# Fitting a nanobody to a charged cleft in adenylate kinase

How do you grip a surface that is both charged and greasy? Our target, adenylate kinase from Cyanobacteriota, sets arginines and a lysine beside patches of leucine, valine and isoleucine. A binder has to accommodate both, and every polar group it buries must give up water.

Here is the target: MRLVILGGSGSGKSTQAQRLGRHFDIPQISTGEILREAIANYSELGRHAQPYVARGELVPDEMMIELMRLRLKKLDVVGGWILEGYPRTAFQSEELDFLLETLGQQLDWAIYLQVPQAIMVSRSLGRSLPDDQPEIVQRRVEIFYDRTIPILEYYDRRRRLLTINGDQVPEMVEQTILNLLMSAEC

And here is our starting nanobody: EVQLVESGGGLVQPGGSLRLSCAASGRTSSIEAMAWFRQAPGQEREFVAGIVWFDGSTLYADSVRGRFTNSRDNSKNTLYLQMNSLRAEDTAVYYCAAFGEDDFQEIGSPYMADYWGQGTLVTVSS

Every structure and binding outcome here is a computational estimate, and none has been measured. Numbering runs sequentially along each chain, rather than by an antibody scheme. The binder's CDR3 loop makes most of the contacts, and each design builds on the best so far, which I call the parent.

## Phenylalanine 104 to leucine

I'd call phenylalanine 104 to leucine a loser for predicted binding. In CDR3, the phenylalanine rests against target Gly32 and Leu35. Leucine only grazes Gly32 and Val53, and the binder shifts. A flat ring probably covers this patch better than a smaller, branched side chain.

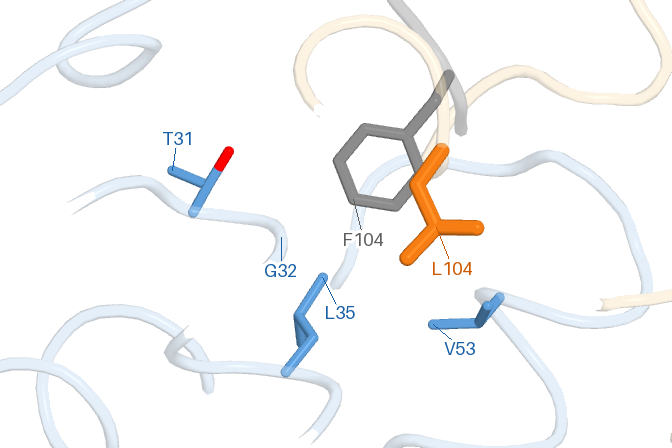
Phenylalanine 104 to leucine near target Gly32, Leu35 and Val53, with the old side chain gray, the new one orange and target residues blue. Here and below, any dashes link polar atoms that lie close in one sampled model; the text counts only contacts that most of the models share.

## Phenylalanine 104 to tyrosine, tyrosine 111 to arginine

Together, phenylalanine 104 to tyrosine and tyrosine 111 to arginine are predicted to be highly detrimental to binding. No reliable pose emerges. The parent's Tyr111, also in CDR3, lies against target Ile136, Arg139 and Ile143. An arginine there might repel Arg139, but either swap could be responsible.

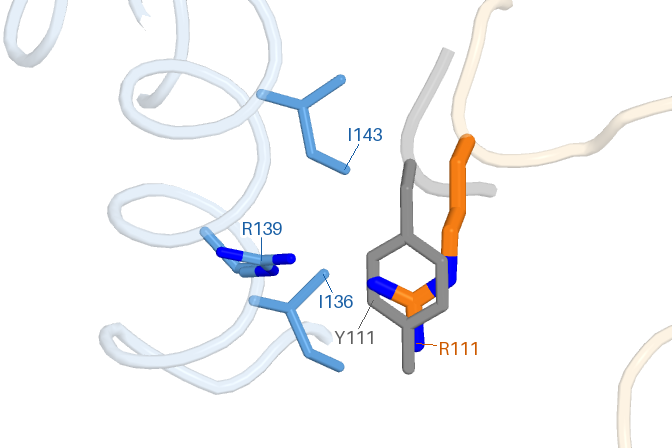
Tyrosine 111 to arginine, with target Ile136, Arg139 and Ile143.

## Aspartate 102 to glutamate, isoleucine 107 to phenylalanine

Now take aspartate 102 to glutamate with isoleucine 107 to phenylalanine, both in CDR3. The predicted hold on the target? Tighter. Glutamate keeps the salt bridge to target Lys13 and reaches far enough to hydrogen-bond with the backbone of Gly85, though it nears the like charge of Glu84.

The isoleucine has no lasting contact, whereas phenylalanine settles against target Ala54, Arg55 and Gly56. Either swap could supply the gain, and both go into the new parent.

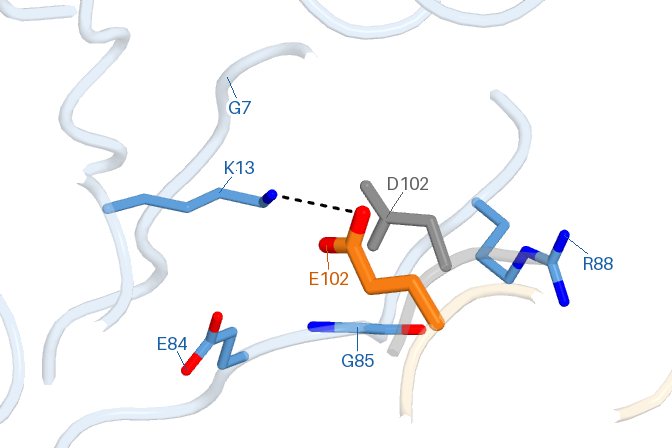
Aspartate 102 to glutamate, with target Lys13, Glu84, Gly85 and Arg88.

## Phenylalanine 104 to tryptophan, tyrosine 111 to leucine

Computationally, the design carrying phenylalanine 104 to tryptophan and tyrosine 111 to leucine binds far less favorably than the parent. Tryptophan retains the contacts with target Gly32, Leu35 and Val53. Leucine still touches Arg139 but loses Ile136 and Ile143. That makes position 111 my suspect, though this pair cannot settle it.

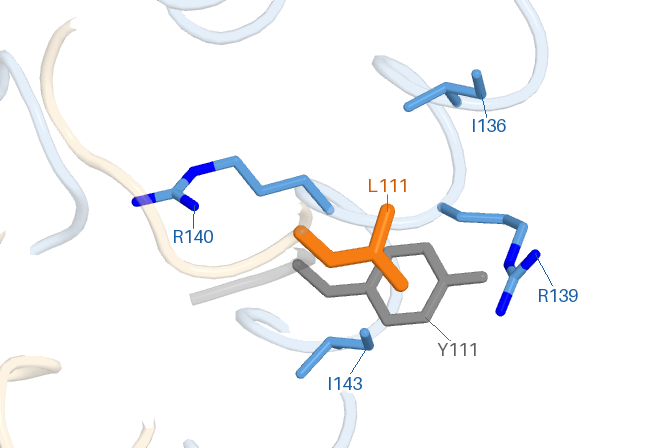
Tyrosine 111 to leucine, with target Ile136, Arg139, Arg140 and Ile143.

## Aspartate 55 to lysine

Aspartate 55 to lysine greatly weakens predicted binding. This CDR2 aspartate hydrogen-bonds to target Gln50, and with lysine the model cannot place the binder convincingly. A long, positive side chain may be hard to fit here.

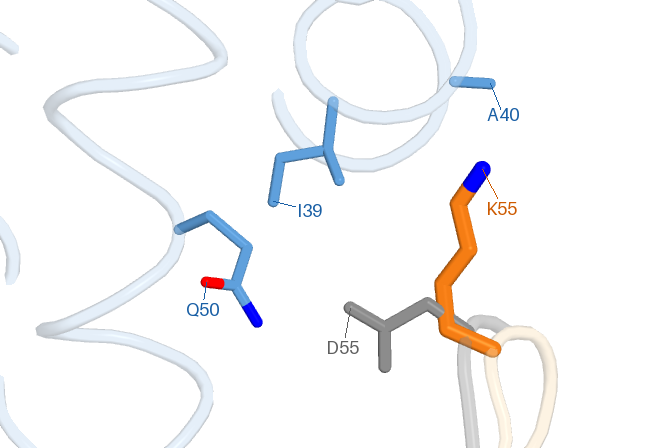
Aspartate 55 to lysine, laid onto the parent's pose, with target Ile39, Ala40 and Gln50.

## Tyrosine 111 to histidine

I'd call tyrosine 111 to histidine a heavy loser in the predictions. Histidine touches target Arg140 but gives up Ile136, Arg139 and Ile143. The binder shifts, and its Glu32 loses a salt bridge to target Arg36. This swap stands alone, so position 111 matters in itself. The smaller, more polar ring probably cannot cover the isoleucines.

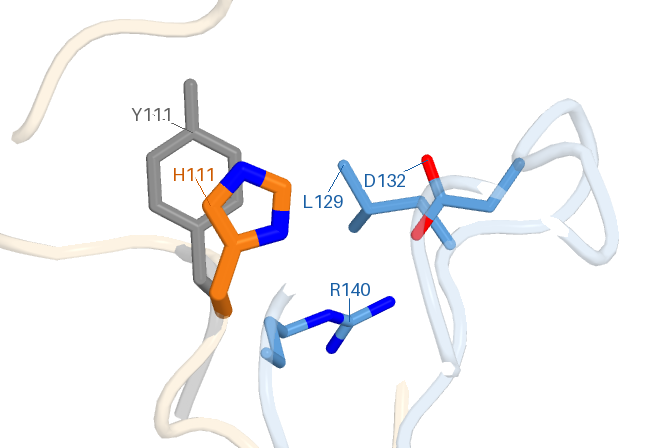
Tyrosine 111 to histidine, with the parent laid onto the new pose, near target Leu129, Asp132 and Arg140.

## Aspartate 55 to serine

In this binder, aspartate 55 to serine is predicted to be roughly neutral for binding. The side chain's hydrogen bond to target Gln50 disappears, and serine finds no stable partner. Apparently that bond is worth little, so its loss alone is unlikely to explain the lysine result.

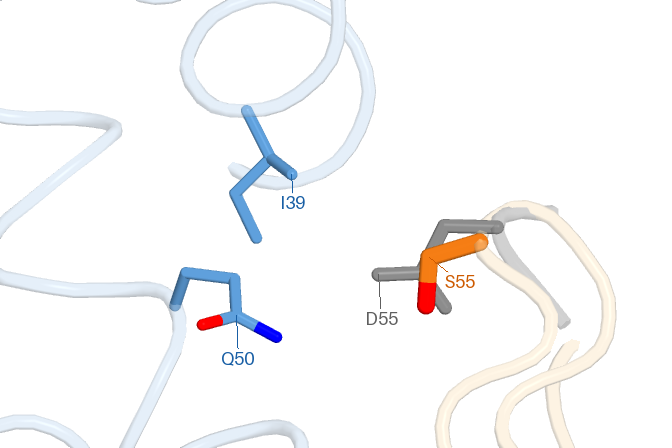
Aspartate 55 to serine, with target Ile39 and Gln50.

## Glutamate 32 to aspartate

Next comes glutamate 32 to aspartate, in CDR1. The predicted hold is neither noticeably tighter nor looser. The shorter acid keeps the salt bridge to target Arg36 and also nestles against it. Arginine's flexibility probably accommodates either length, and the parent keeps its glutamate.

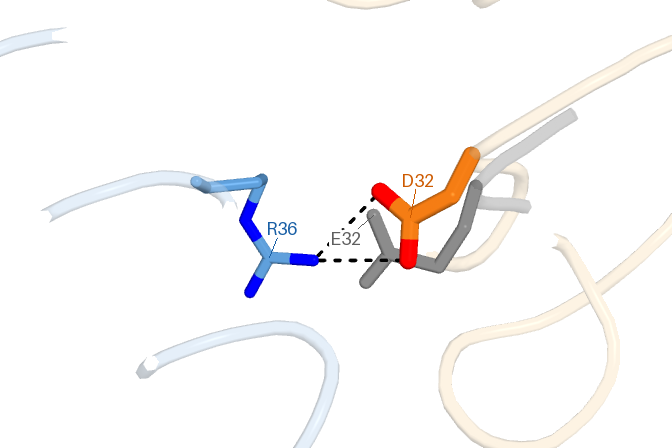
Glutamate 32 to aspartate, with target Arg36.

## Glutamate 101 to aspartate, glutamate 106 to leucine

In the calculations, glutamate 101 to aspartate with glutamate 106 to leucine binds much less favorably than the parent. There is no dependable pose to inspect. In the parent's CDR3, Glu101 hydrogen-bonds to the side chain and backbone of target Thr31, while Glu106 pairs with Arg88 and Arg147. Aspartate may fall short, and leucine cannot form salt bridges, but we cannot divide the blame.

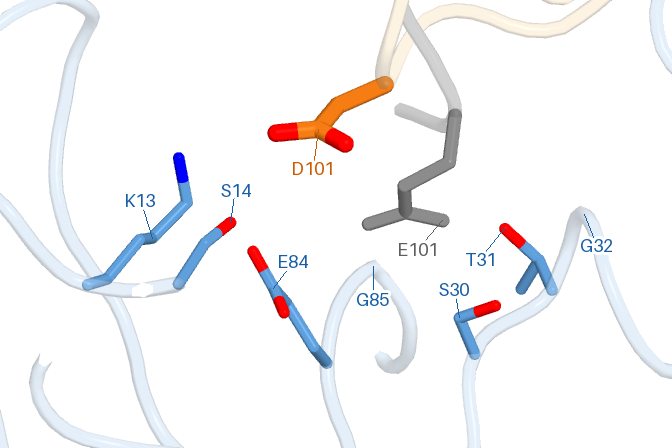
Glutamate 101 to aspartate, laid onto the parent's pose, with target Ser30, Thr31, Gly32 and Glu84.

## Glutamate 102 to valine, glutamine 105 to arginine

Glutamate 102 to valine with glutamine 105 to arginine sharply weakens modelled binding. The binder finds no credible placement. Valine removes the charge that pairs with target Lys13. The parent's Gln105, in CDR3, lies against target Leu35 and Leu58 and hydrogen-bonds to the backbone of Glu57 and Val59. Arginine might disrupt that fit, though neither swap is isolated.

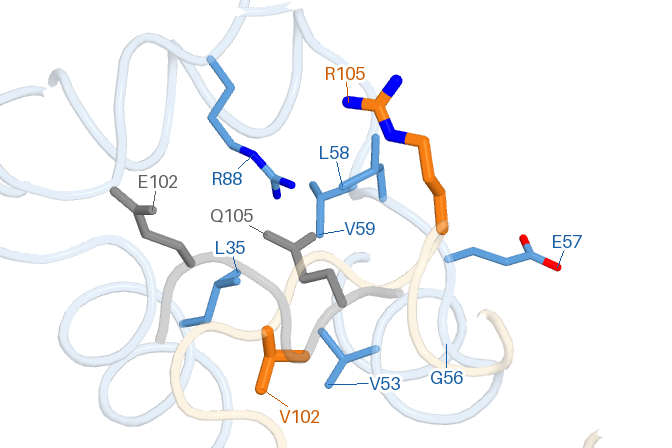
Glutamine 105 to arginine and glutamate 102 to valine, laid onto the parent's pose, with target Leu35, Leu58, Val59 and Arg88.

## Tyrosine 111 to glutamine

I'd call tyrosine 111 to glutamine a loser for predicted binding, by a wide margin. The model offers no trustworthy pose. A flexible amide is probably a poor substitute for a broad ring against target Ile136, Arg139 and Ile143, which fits what we saw with histidine.

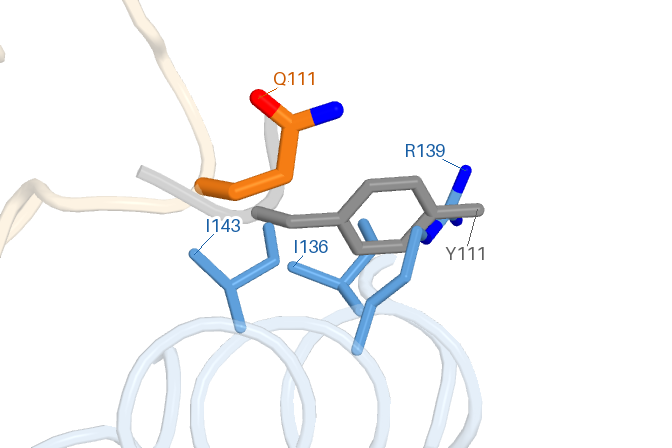
Tyrosine 111 to glutamine, with target Ile136, Arg139 and Ile143.

## Glutamine 105 to valine, phenylalanine 107 to serine

Applied together, glutamine 105 to valine and phenylalanine 107 to serine are predicted to be very damaging to binding. Valine keeps none of glutamine's contacts. Serine leaves target Ala54, Arg55 and Gly56, and in the shifted pose makes a backbone hydrogen bond to Arg147. Both swaps release the same stretch of target, which plausibly explains their joint cost.

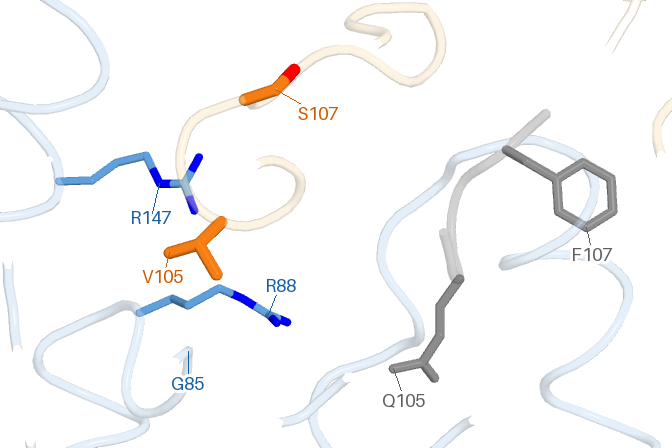
Glutamine 105 to valine and phenylalanine 107 to serine, with the parent laid onto the new pose, near target Gly85, Arg88 and Arg147.

## Glutamate 106 to proline, aspartate 114 to tyrosine

Consider glutamate 106 to proline with aspartate 114 to tyrosine. The predicted hold? Far looser. No well-defined pose remains. Each swap removes a CDR3 acid: Glu106 pairs with target Arg88 and Arg147, and Asp114 with Arg140. Proline also constrains the backbone, so lost charge is only one possible cause.

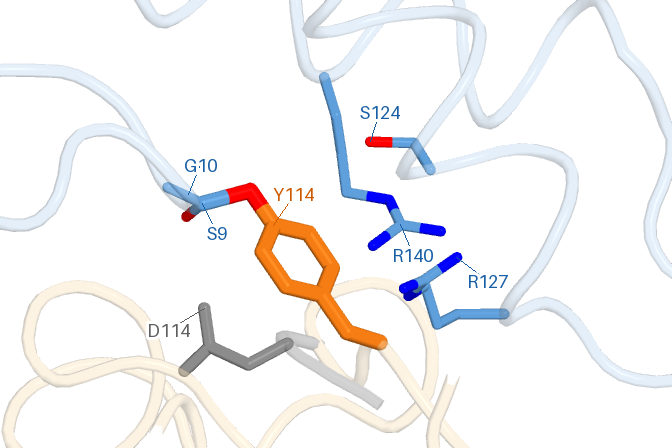
Aspartate 114 to tyrosine, with target Ser9, Ser124, Arg127 and Arg140.

## Arginine 27 to glycine

Computationally, the design with arginine 27 to glycine binds comparably to the parent. This CDR1 arginine only brushes target Thr15, and glycine makes no persistent contact. There seems to be little to lose here, and the parent stays unchanged.

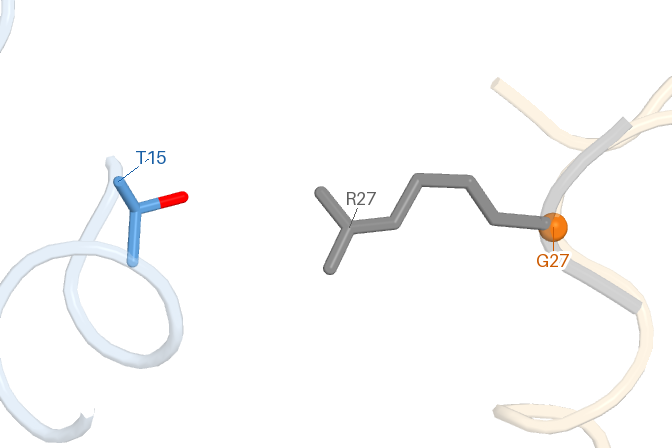
Arginine 27 to glycine, with target Thr15.

## Aspartate 55 to alanine

Aspartate 55 to alanine improves predicted binding. Alanine hydrogen-bonds to target Gln50 through its backbone and tucks against Val53 and Ala54. Next door, binder Phe54 gains contact with target Leu35 and Val53, although binder Ser57 loses its contacts with Gln50 and Ala54.

With serine neutral and lysine much worse, I infer that this spot prefers something small and nonpolar. Alanine joins the parent.

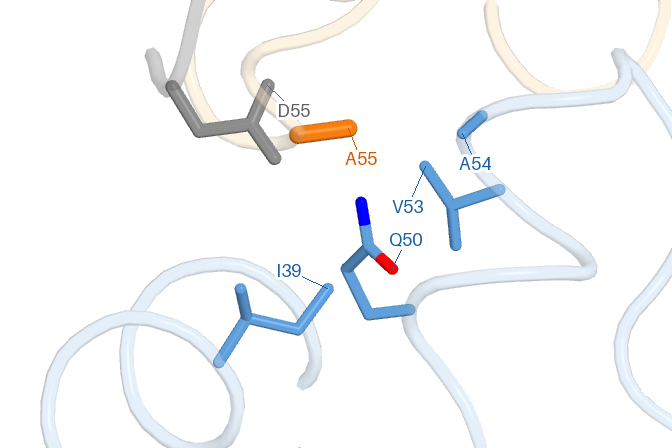
Aspartate 55 to alanine, with target Gln50, Val53 and Ala54.

## Tyrosine 115 to methionine

I'd call tyrosine 115 to methionine about neutral for predicted binding. At the end of CDR3, the tyrosine leans on target Arg127, which methionine scarcely reaches. This ring seems much less important than binder Tyr111, though the parent retains it.

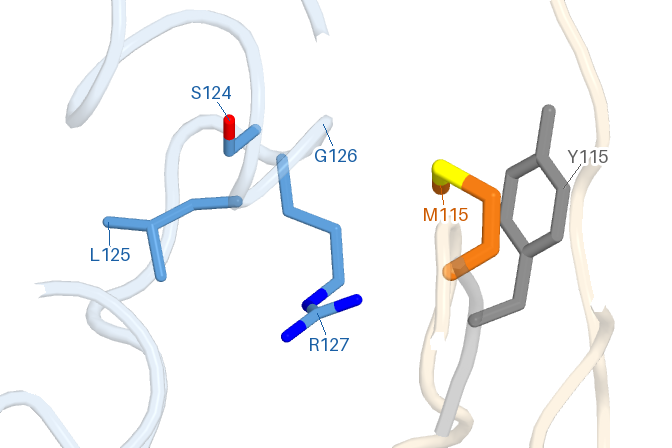
Tyrosine 115 to methionine, with target Ser124 and Arg127.

## Aspartate 103 to glycine

For this binder, aspartate 103 to glycine is predicted to benefit binding. The CDR3 aspartate forms salt bridges with target Arg88 and Arg140, while glycine merely skims Arg140. Elsewhere, binder Glu101 loses a salt bridge to target Arg36 and gains a hydrogen bond to the backbone of Thr31. Binder Arg27 gains one to target Thr15, and binder Phe54 reaches target Gly32.

The contacts do not clearly explain the gain. Perhaps glycine relaxes the loop or eases repulsion among its acids. We keep the swap.

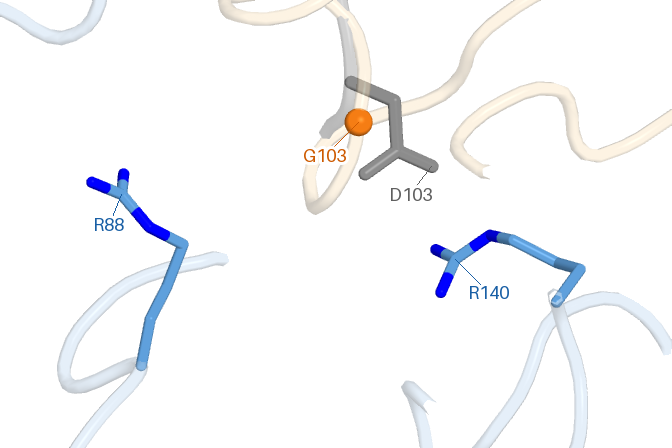
Aspartate 103 to glycine, with target Arg88 and Arg140.

## What this target wants

That last design is the best overall, with a confidently modelled interface and far better predicted binding than the start. It carries aspartate 55 to alanine, aspartate 102 to glutamate, aspartate 103 to glycine and isoleucine 107 to phenylalanine.

Here is its sequence: EVQLVESGGGLVQPGGSLRLSCAASGRTSSIEAMAWFRQAPGQEREFVAGIVWFAGSTLYADSVRGRFTNSRDNSKNTLYLQMNSLRAEDTAVYYCAAFGEEGFQEFGSPYMADYWGQGTLVTVSS

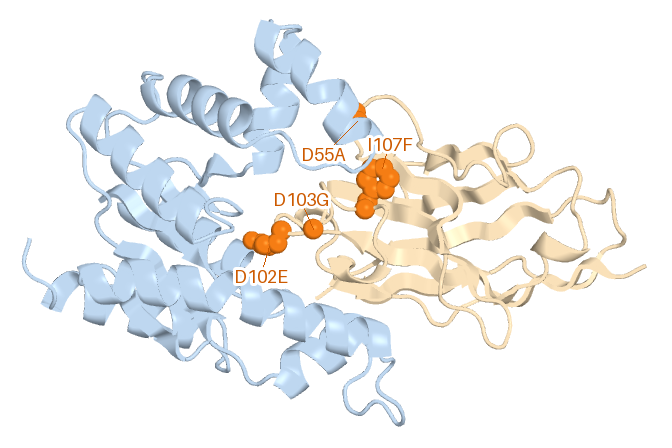
The final complex, with the target pale blue, the binder pale orange and the side chains that differ from the start as orange spheres.

The predictions favor broad rings on the nonpolar patches: binder Tyr111 against target Ile136 and Ile143, and binder Phe104 against target Gly32 and Leu35. Around target Val53 through Val59, they favor a small, nonpolar Ala55 and, on evidence from paired swaps only, Phe107 and Gln105.

They also favor well-placed acids: binder Glu101 at target Thr31, Glu102 at Lys13, Glu106 at Arg147 and Asp114 at Arg140, again judged only in pairs. Yet glycine does better than aspartate at 103, so a salt bridge need not be an asset. Binder positions 27 and 115 tolerate the swaps tried, and 32 takes either acid.

The predictions argue against lysine at 55, leucine at 104, smaller polar residues at 111, and disturbing the CDR3 acids that remain.